An antibody Fv against a TrmB N-terminal domain protein

The starting design is an antibody Fv whose loops sit against a largely helical surface of the target, a transcription regulator TrmB N-terminal domain-containing protein from Nitrososphaerota. The structures and binding effects described here all come from computation, and none is an experimental finding.

Target sequence: MVSLHEVEDIMVSELNVSKEEVKIYILLLNKGKMSKTEIVYEIGLDIQVLEKAVTGLIEKGTCIEIYGKYEALNPRFAITNMYKMMCYTNNLEVKRNKTVDQLATLLEKPYEDARTK

Starting design: VH: EVQLQESGPSLVKPSQTLSLTCSVTGDSITSIIWSWIRKFPGNKLEYMGYIGLFGDTYYHPSLKSRISITRDTSKNQYYLQLNSVTTEDTATYYCARGPGDYWGQGTSVTVSS VL: DIVLTQSPATLSVTPGDSVSLSCRASQSIEEYLHWYQQKSHESPRLLIKYVTELMSGIPSRFSGSGSGTDFTLSINSVETEDFGMYFCQQLYSNPATFGGGTKLEIK

Residues are numbered sequentially along each chain, with no antibody numbering scheme. Antibody residues carry the label VH or VL, and unlabelled residues belong to the target.

The site centres on a helix running through T37, Y41, E42 and I43, and the G44 to D46 loop that leads on to I47. Both chains surround Y41, which hydrogen bonds to VH D101. On one side, CDR-H2 reaches L4, K23, I26 and L27. On the other, CDR-L3 hydrogen bonds along the loop, and VL E30 lies near the like-charged E51.

The first round makes the mutation VL L91->D in CDR-L3, where the leucine only grazes I47. The result is a large predicted loss, and the variant cannot be placed on the target with confidence. The leucine may help support its loop in a nonpolar setting, where a carboxylate would be costly to bury.

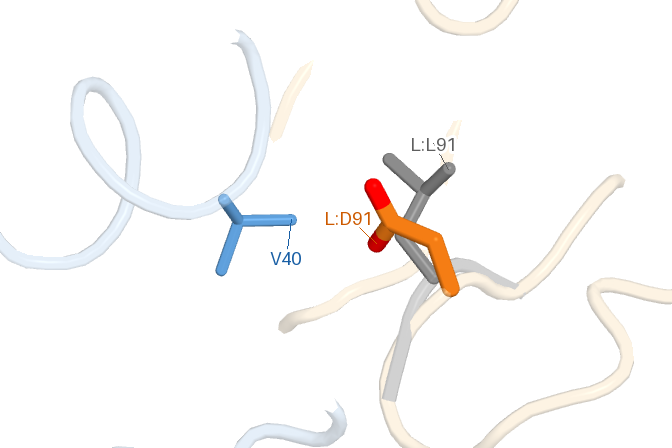
VL L91->D is overlaid on the earlier pose near V40, with the old side chain in gray, the new one in orange and the target in blue. The close-ups each come from a single predicted structure, whose polar contacts are dashed; some don't hold up in repeat predictions, and the text doesn't count them.

Round 2 tries VL Y32->D, replacing a CDR-L1 ring that rests against T37 and I47. Predicted affinity decreases sharply. No reliable binding position emerges, probably because a short, charged side chain cannot cover this largely nonpolar patch.

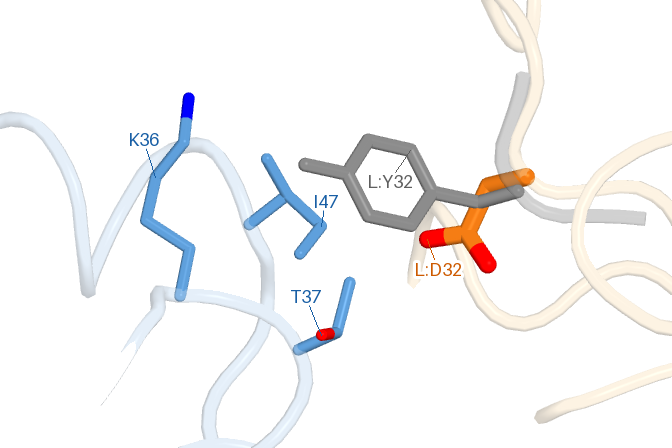
VL Y32->D is overlaid on the earlier pose beside K36, T37 and I47.

In round 3 the mutation is VL N94->H. This CDR-L3 asparagine hydrogen bonds to the backbone of G44 and, through its own backbone, to D46. Predicted binding is improved. Histidine keeps both bonds and also lies against D46. Elsewhere, VL E31 meets T37, VL Y32 reaches V40, and VL Y50 hydrogen bonds to the backbone of Y41. The ring seems to add contact surface while preserving the polar pairing. This becomes the best design so far, and VL H94 is carried forward.

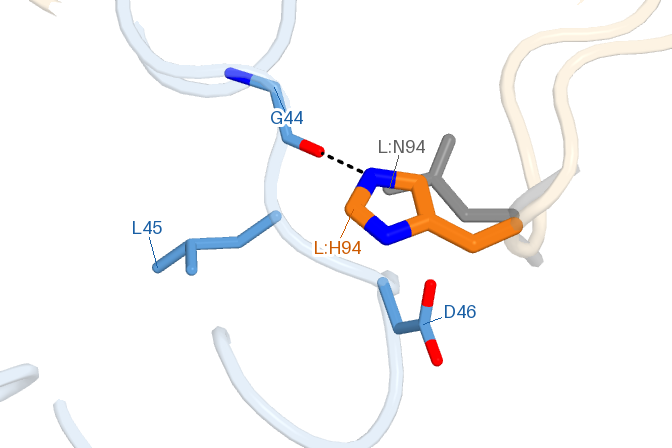
VL N94->H is shown with G44, L45 and D46.

Round 4 tests VL Y32->E, with the tyrosine now covering T37, V40 and I47. This is predicted to destabilize the complex severely, leaving its arrangement uncertain. Glutamate is longer than aspartate, but it likely has the same problem of putting charge against nonpolar groups.

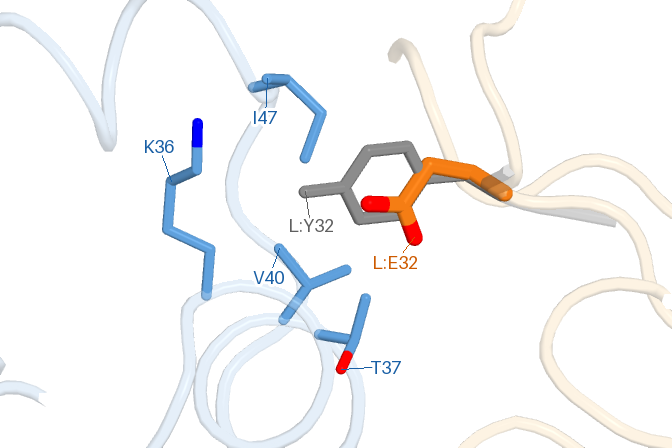
VL Y32->E is overlaid on the earlier pose beside K36, T37, V40 and I47.

Round 5 moves to CDR-H1 with VH I33->A. The isoleucine contacts E42 and I43 and shares a backbone hydrogen bond with E42. A large predicted loss follows, with no dependable pose. Alanine can still make backbone bonds, so the missing side-chain bulk is the likely cause.

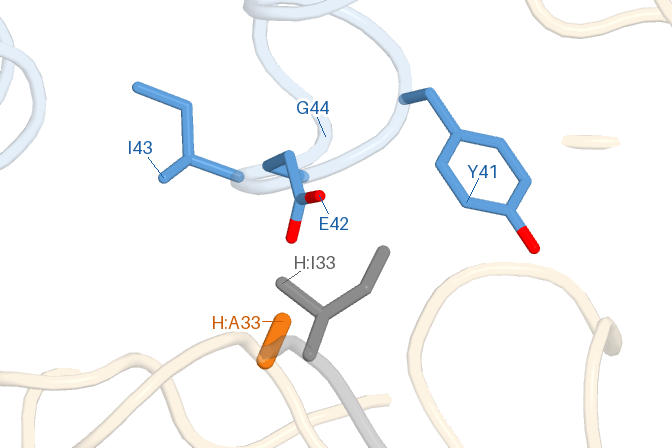
VH I33->A is shown with Y41, E42, I43 and G44.

In round 6, VH P99->V replaces a CDR-H3 proline that leans on Y41. Predicted binding is reduced. Valine only brushes Y41, and VH I32 loses its contact with that residue too. Proline's rigid ring may hold the short loop in a shape that fits the tyrosine.

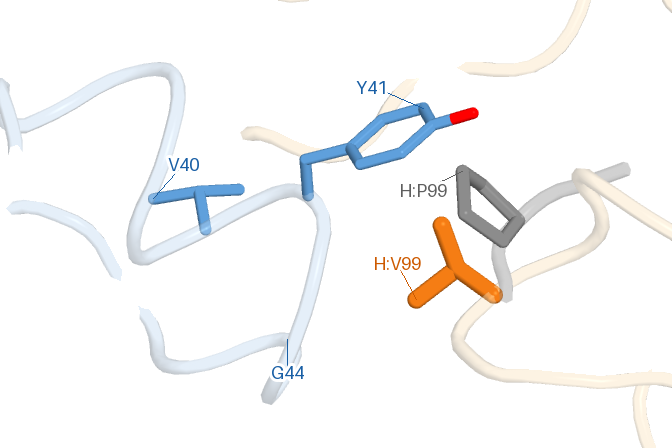
VH P99->V is shown with V40, Y41 and G44.

Round 7 makes VH D56->P in CDR-H2, where the aspartate lies against K23 and forms a salt bridge with it. Predicted affinity decreases steeply, and the variant has no clear placement. Proline cannot pair with the lysine, and it may also distort the loop.

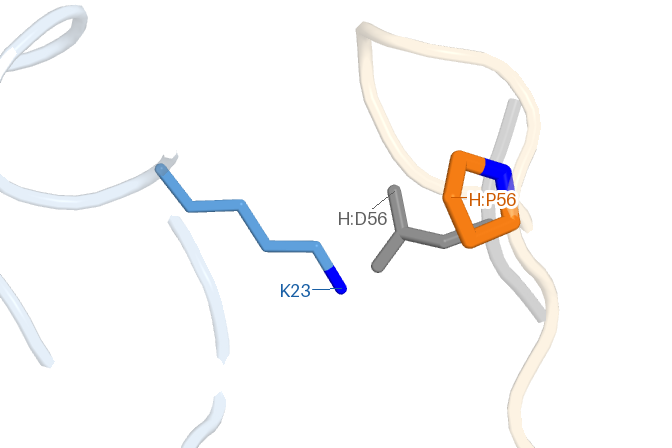
VH D56->P is overlaid on the earlier pose near K23.

Nearby, VH L53 sits against I43, and round 8 tries VH L53->N. The predicted loss is large. Asparagine makes only faint contact with L27 and I43. VH Y50 gains contact and a hydrogen bond with G44, but three interactions disappear: the side-chain contact of VH I33 with E42, that of VL Y32 with V40, and the bond from VL Y50 to Y41. The two side chains are similar in size, which suggests that this patch needs leucine's hydrophobic character.

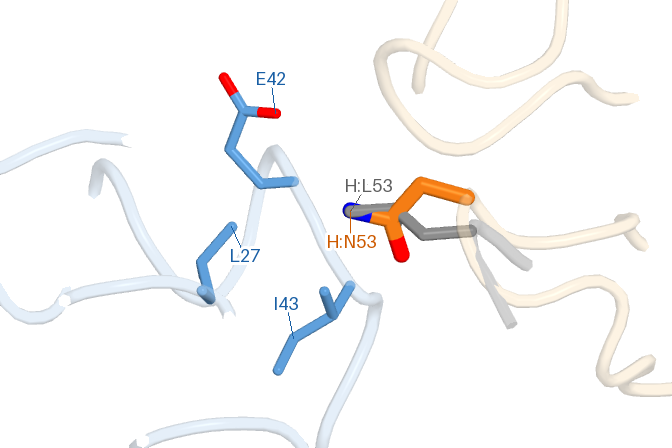
VH L53->N is shown with L27, E42 and I43.

Round 9 introduces VL S93->K, at a CDR-L3 serine that just reaches D46. Predicted binding is essentially unchanged. The lysine lies against D46 without forming a salt bridge, so placing opposite charges near each other is evidently not enough here. The serine is kept.

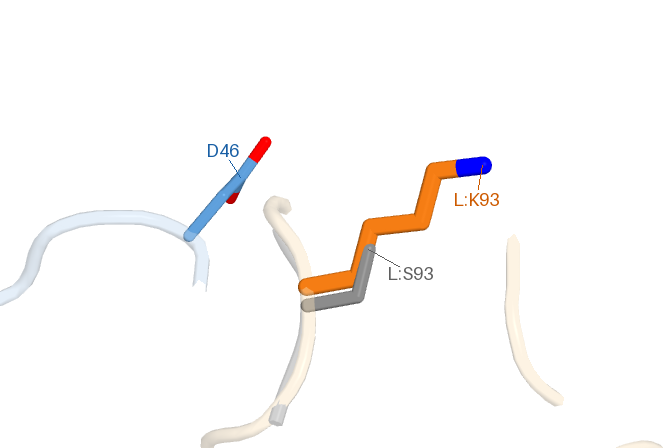
VL S93->K is shown with D46.

Round 10 makes VH D56->R, changing the salt-bridge partner of K23. The mutation is predicted to destabilize the complex greatly, and no convincing pose is found. Arginine would set a positive charge beside the lysine. Proline and arginine both remove the carboxylate, which points to the salt bridge as an important anchor.

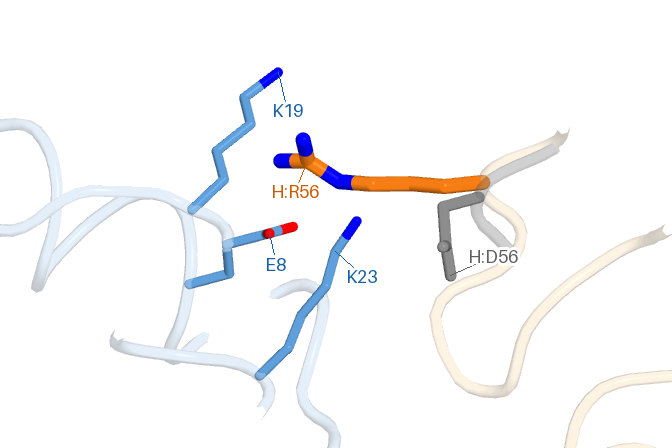
VH D56->R is overlaid on the earlier pose near E8, K19 and K23.

In round 11 the mutation is VL L91->G. In the best design so far, this leucine lightly touches V40, L45 and I47. Predicted binding is greatly reduced, and the complex cannot be modelled with confidence. Such light contacts hardly explain so large an effect. Since both aspartate and glycine fare badly, the leucine may be filling space and shaping CDR-L3.

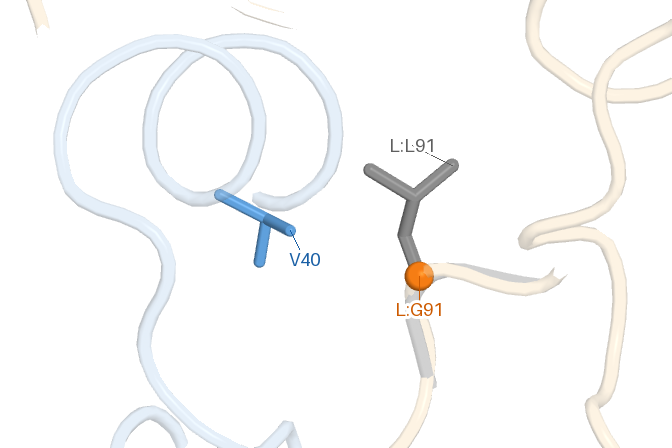
VL L91->G is overlaid on the earlier pose near V40.

Round 12 tries VL S93->F, at the serine on the fringe of D46. Predicted affinity decreases. The ring only skims D46 and Q48. A rigid hydrophobic group may suit this polar edge less well than serine or a flexible lysine, though the contacts do not settle the cause.

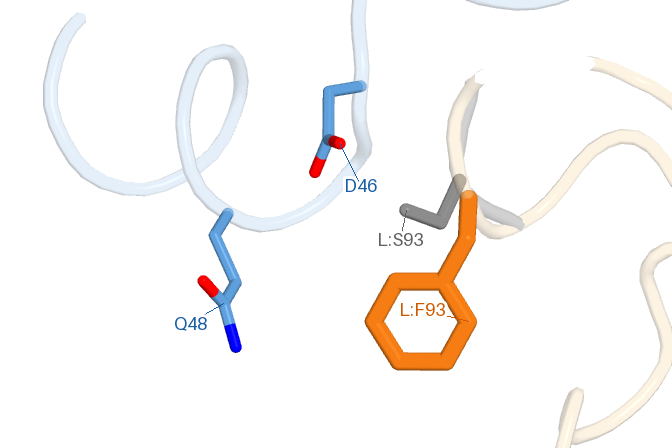
VL S93->F is shown with D46 and Q48.

Round 13 brings VL Y32->L to the ring spanning T37, V40 and I47. The outcome is a predicted loss, milder than with either acid. Leucine keeps T37 and I47 but misses V40. VL Y92 gains a hydrogen bond to Q48, while VL E31 loses T37 and VL H94 no longer lies against D46. The three substitutions together suggest that this position needs both nonpolar surface and the breadth of a ring.

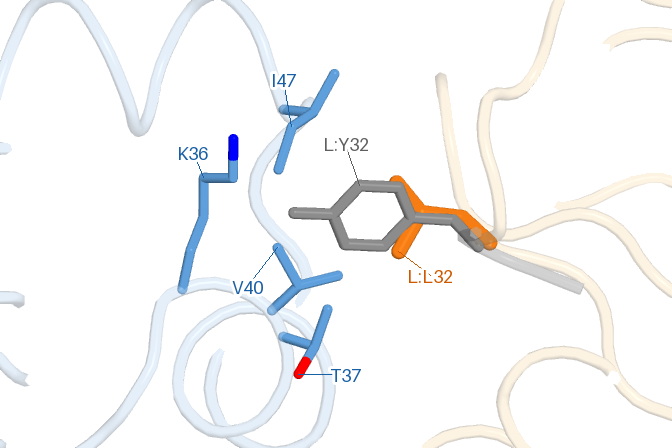
VL Y32->L is shown with K36, T37, V40 and I47.

In round 14, VH F54->I alters the CDR-H2 residue that nestles against L4, K23 and I26. Predicted binding is reduced. Isoleucine contacts E8 and K23 but loses L4 and I26. The smaller, branched side chain apparently cannot reach the hydrophobic residues that the ring covers.

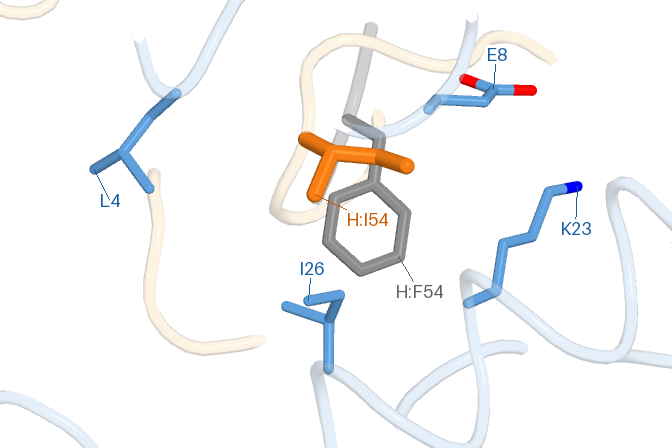
VH F54->I is shown with L4, E8, K23 and I26.

Round 15 makes VH I33->F, where the isoleucine rests on E42 and I43 and has its backbone bond to E42. Predicted affinity increases. Phenylalanine keeps these interactions and extends to Y41 and G44. VH Y50 gains contact with G44 and a hydrogen bond to its backbone, although VL Y50 loses its bond to Y41. Read alongside the alanine variant, this suggests room at the end of the helix that a larger hydrophobic group fills better. The best design so far now carries VH F33 as well as VL H94.

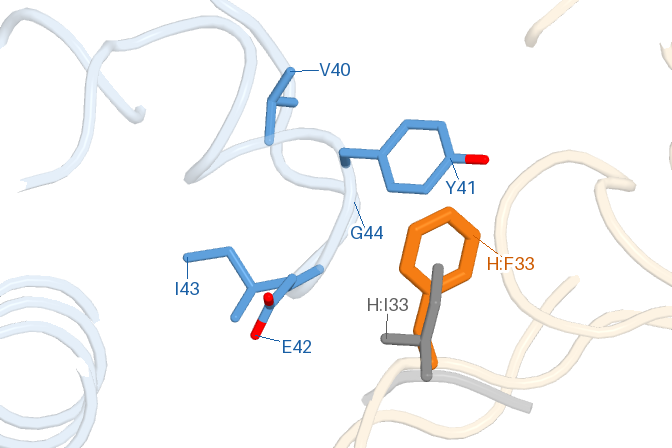
VH I33->F is shown with V40, Y41, E42, I43 and G44.

Round 16 tests VL Y92->F. This CDR-L3 tyrosine lies against I47, and their backbones share a hydrogen bond. Predicted binding stays about the same. Phenylalanine preserves both interactions, so the hydroxyl seems to contribute little. The tyrosine stays.

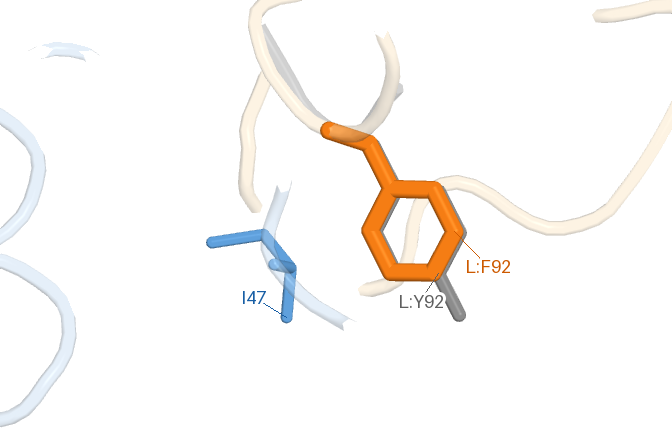
VL Y92->F is shown with I47.

In round 17, VH I32->K replaces a CDR-H1 side chain that contacts Y41 and E42. This is predicted to destabilize the complex. Lysine forms a salt bridge with E42 but gives up Y41, and VH F33 loses both its Y41 contact and its backbone bond to E42. VL Y50 regains its bond to Y41. The new charge pair apparently does not repay the disturbed packing.

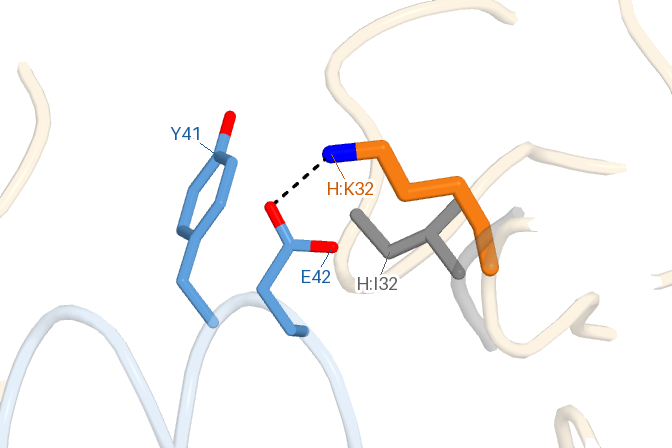
VH I32->K is shown with Y41 and E42.

The best design overall is the one from round 15, combining VH I33->F / VL N94->H. Its predicted binding is improved over the start, and its modelled interface is moderately confident.

Final design: VH: EVQLQESGPSLVKPSQTLSLTCSVTGDSITSIFWSWIRKFPGNKLEYMGYIGLFGDTYYHPSLKSRISITRDTSKNQYYLQLNSVTTEDTATYYCARGPGDYWGQGTSVTVSS VL: DIVLTQSPATLSVTPGDSVSLSCRASQSIEEYLHWYQQKSHESPRLLIKYVTELMSGIPSRFSGSGSGTDFTLSINSVETEDFGMYFCQQLYSHPATFGGGTKLEIK

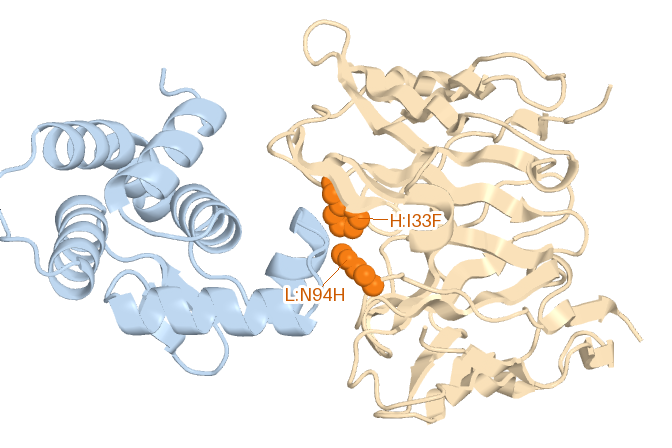
The whole final complex has the target in pale blue, the Fv in pale orange and the side chains that differ from the start as orange spheres.

For this target, the predictions favor broad, close coverage of the stretch from T37 to I47. Aromatic rings do best at VH 33, across Y41 to G44, and at VL 32, across T37, V40 and I47. They also favor phenylalanine at VH 54 for L4 and I26, leucine at VH 53 for I43, and VH I32 and VH P99 around Y41. VL L91 appears important despite its slight contact, while VL 92 accepts tyrosine or phenylalanine. The favored polar partners are aspartate at VH 56 for K23 and histidine at VL 94 for the G44 to D46 loop.

The predictions argue against shrinking the hydrophobic side chains or making them polar or charged, removing the acid facing K23, and putting phenylalanine at VL 93. Lysines placed beside the target's acidic residues bring no predicted gain, so preserving the packing comes before adding charge.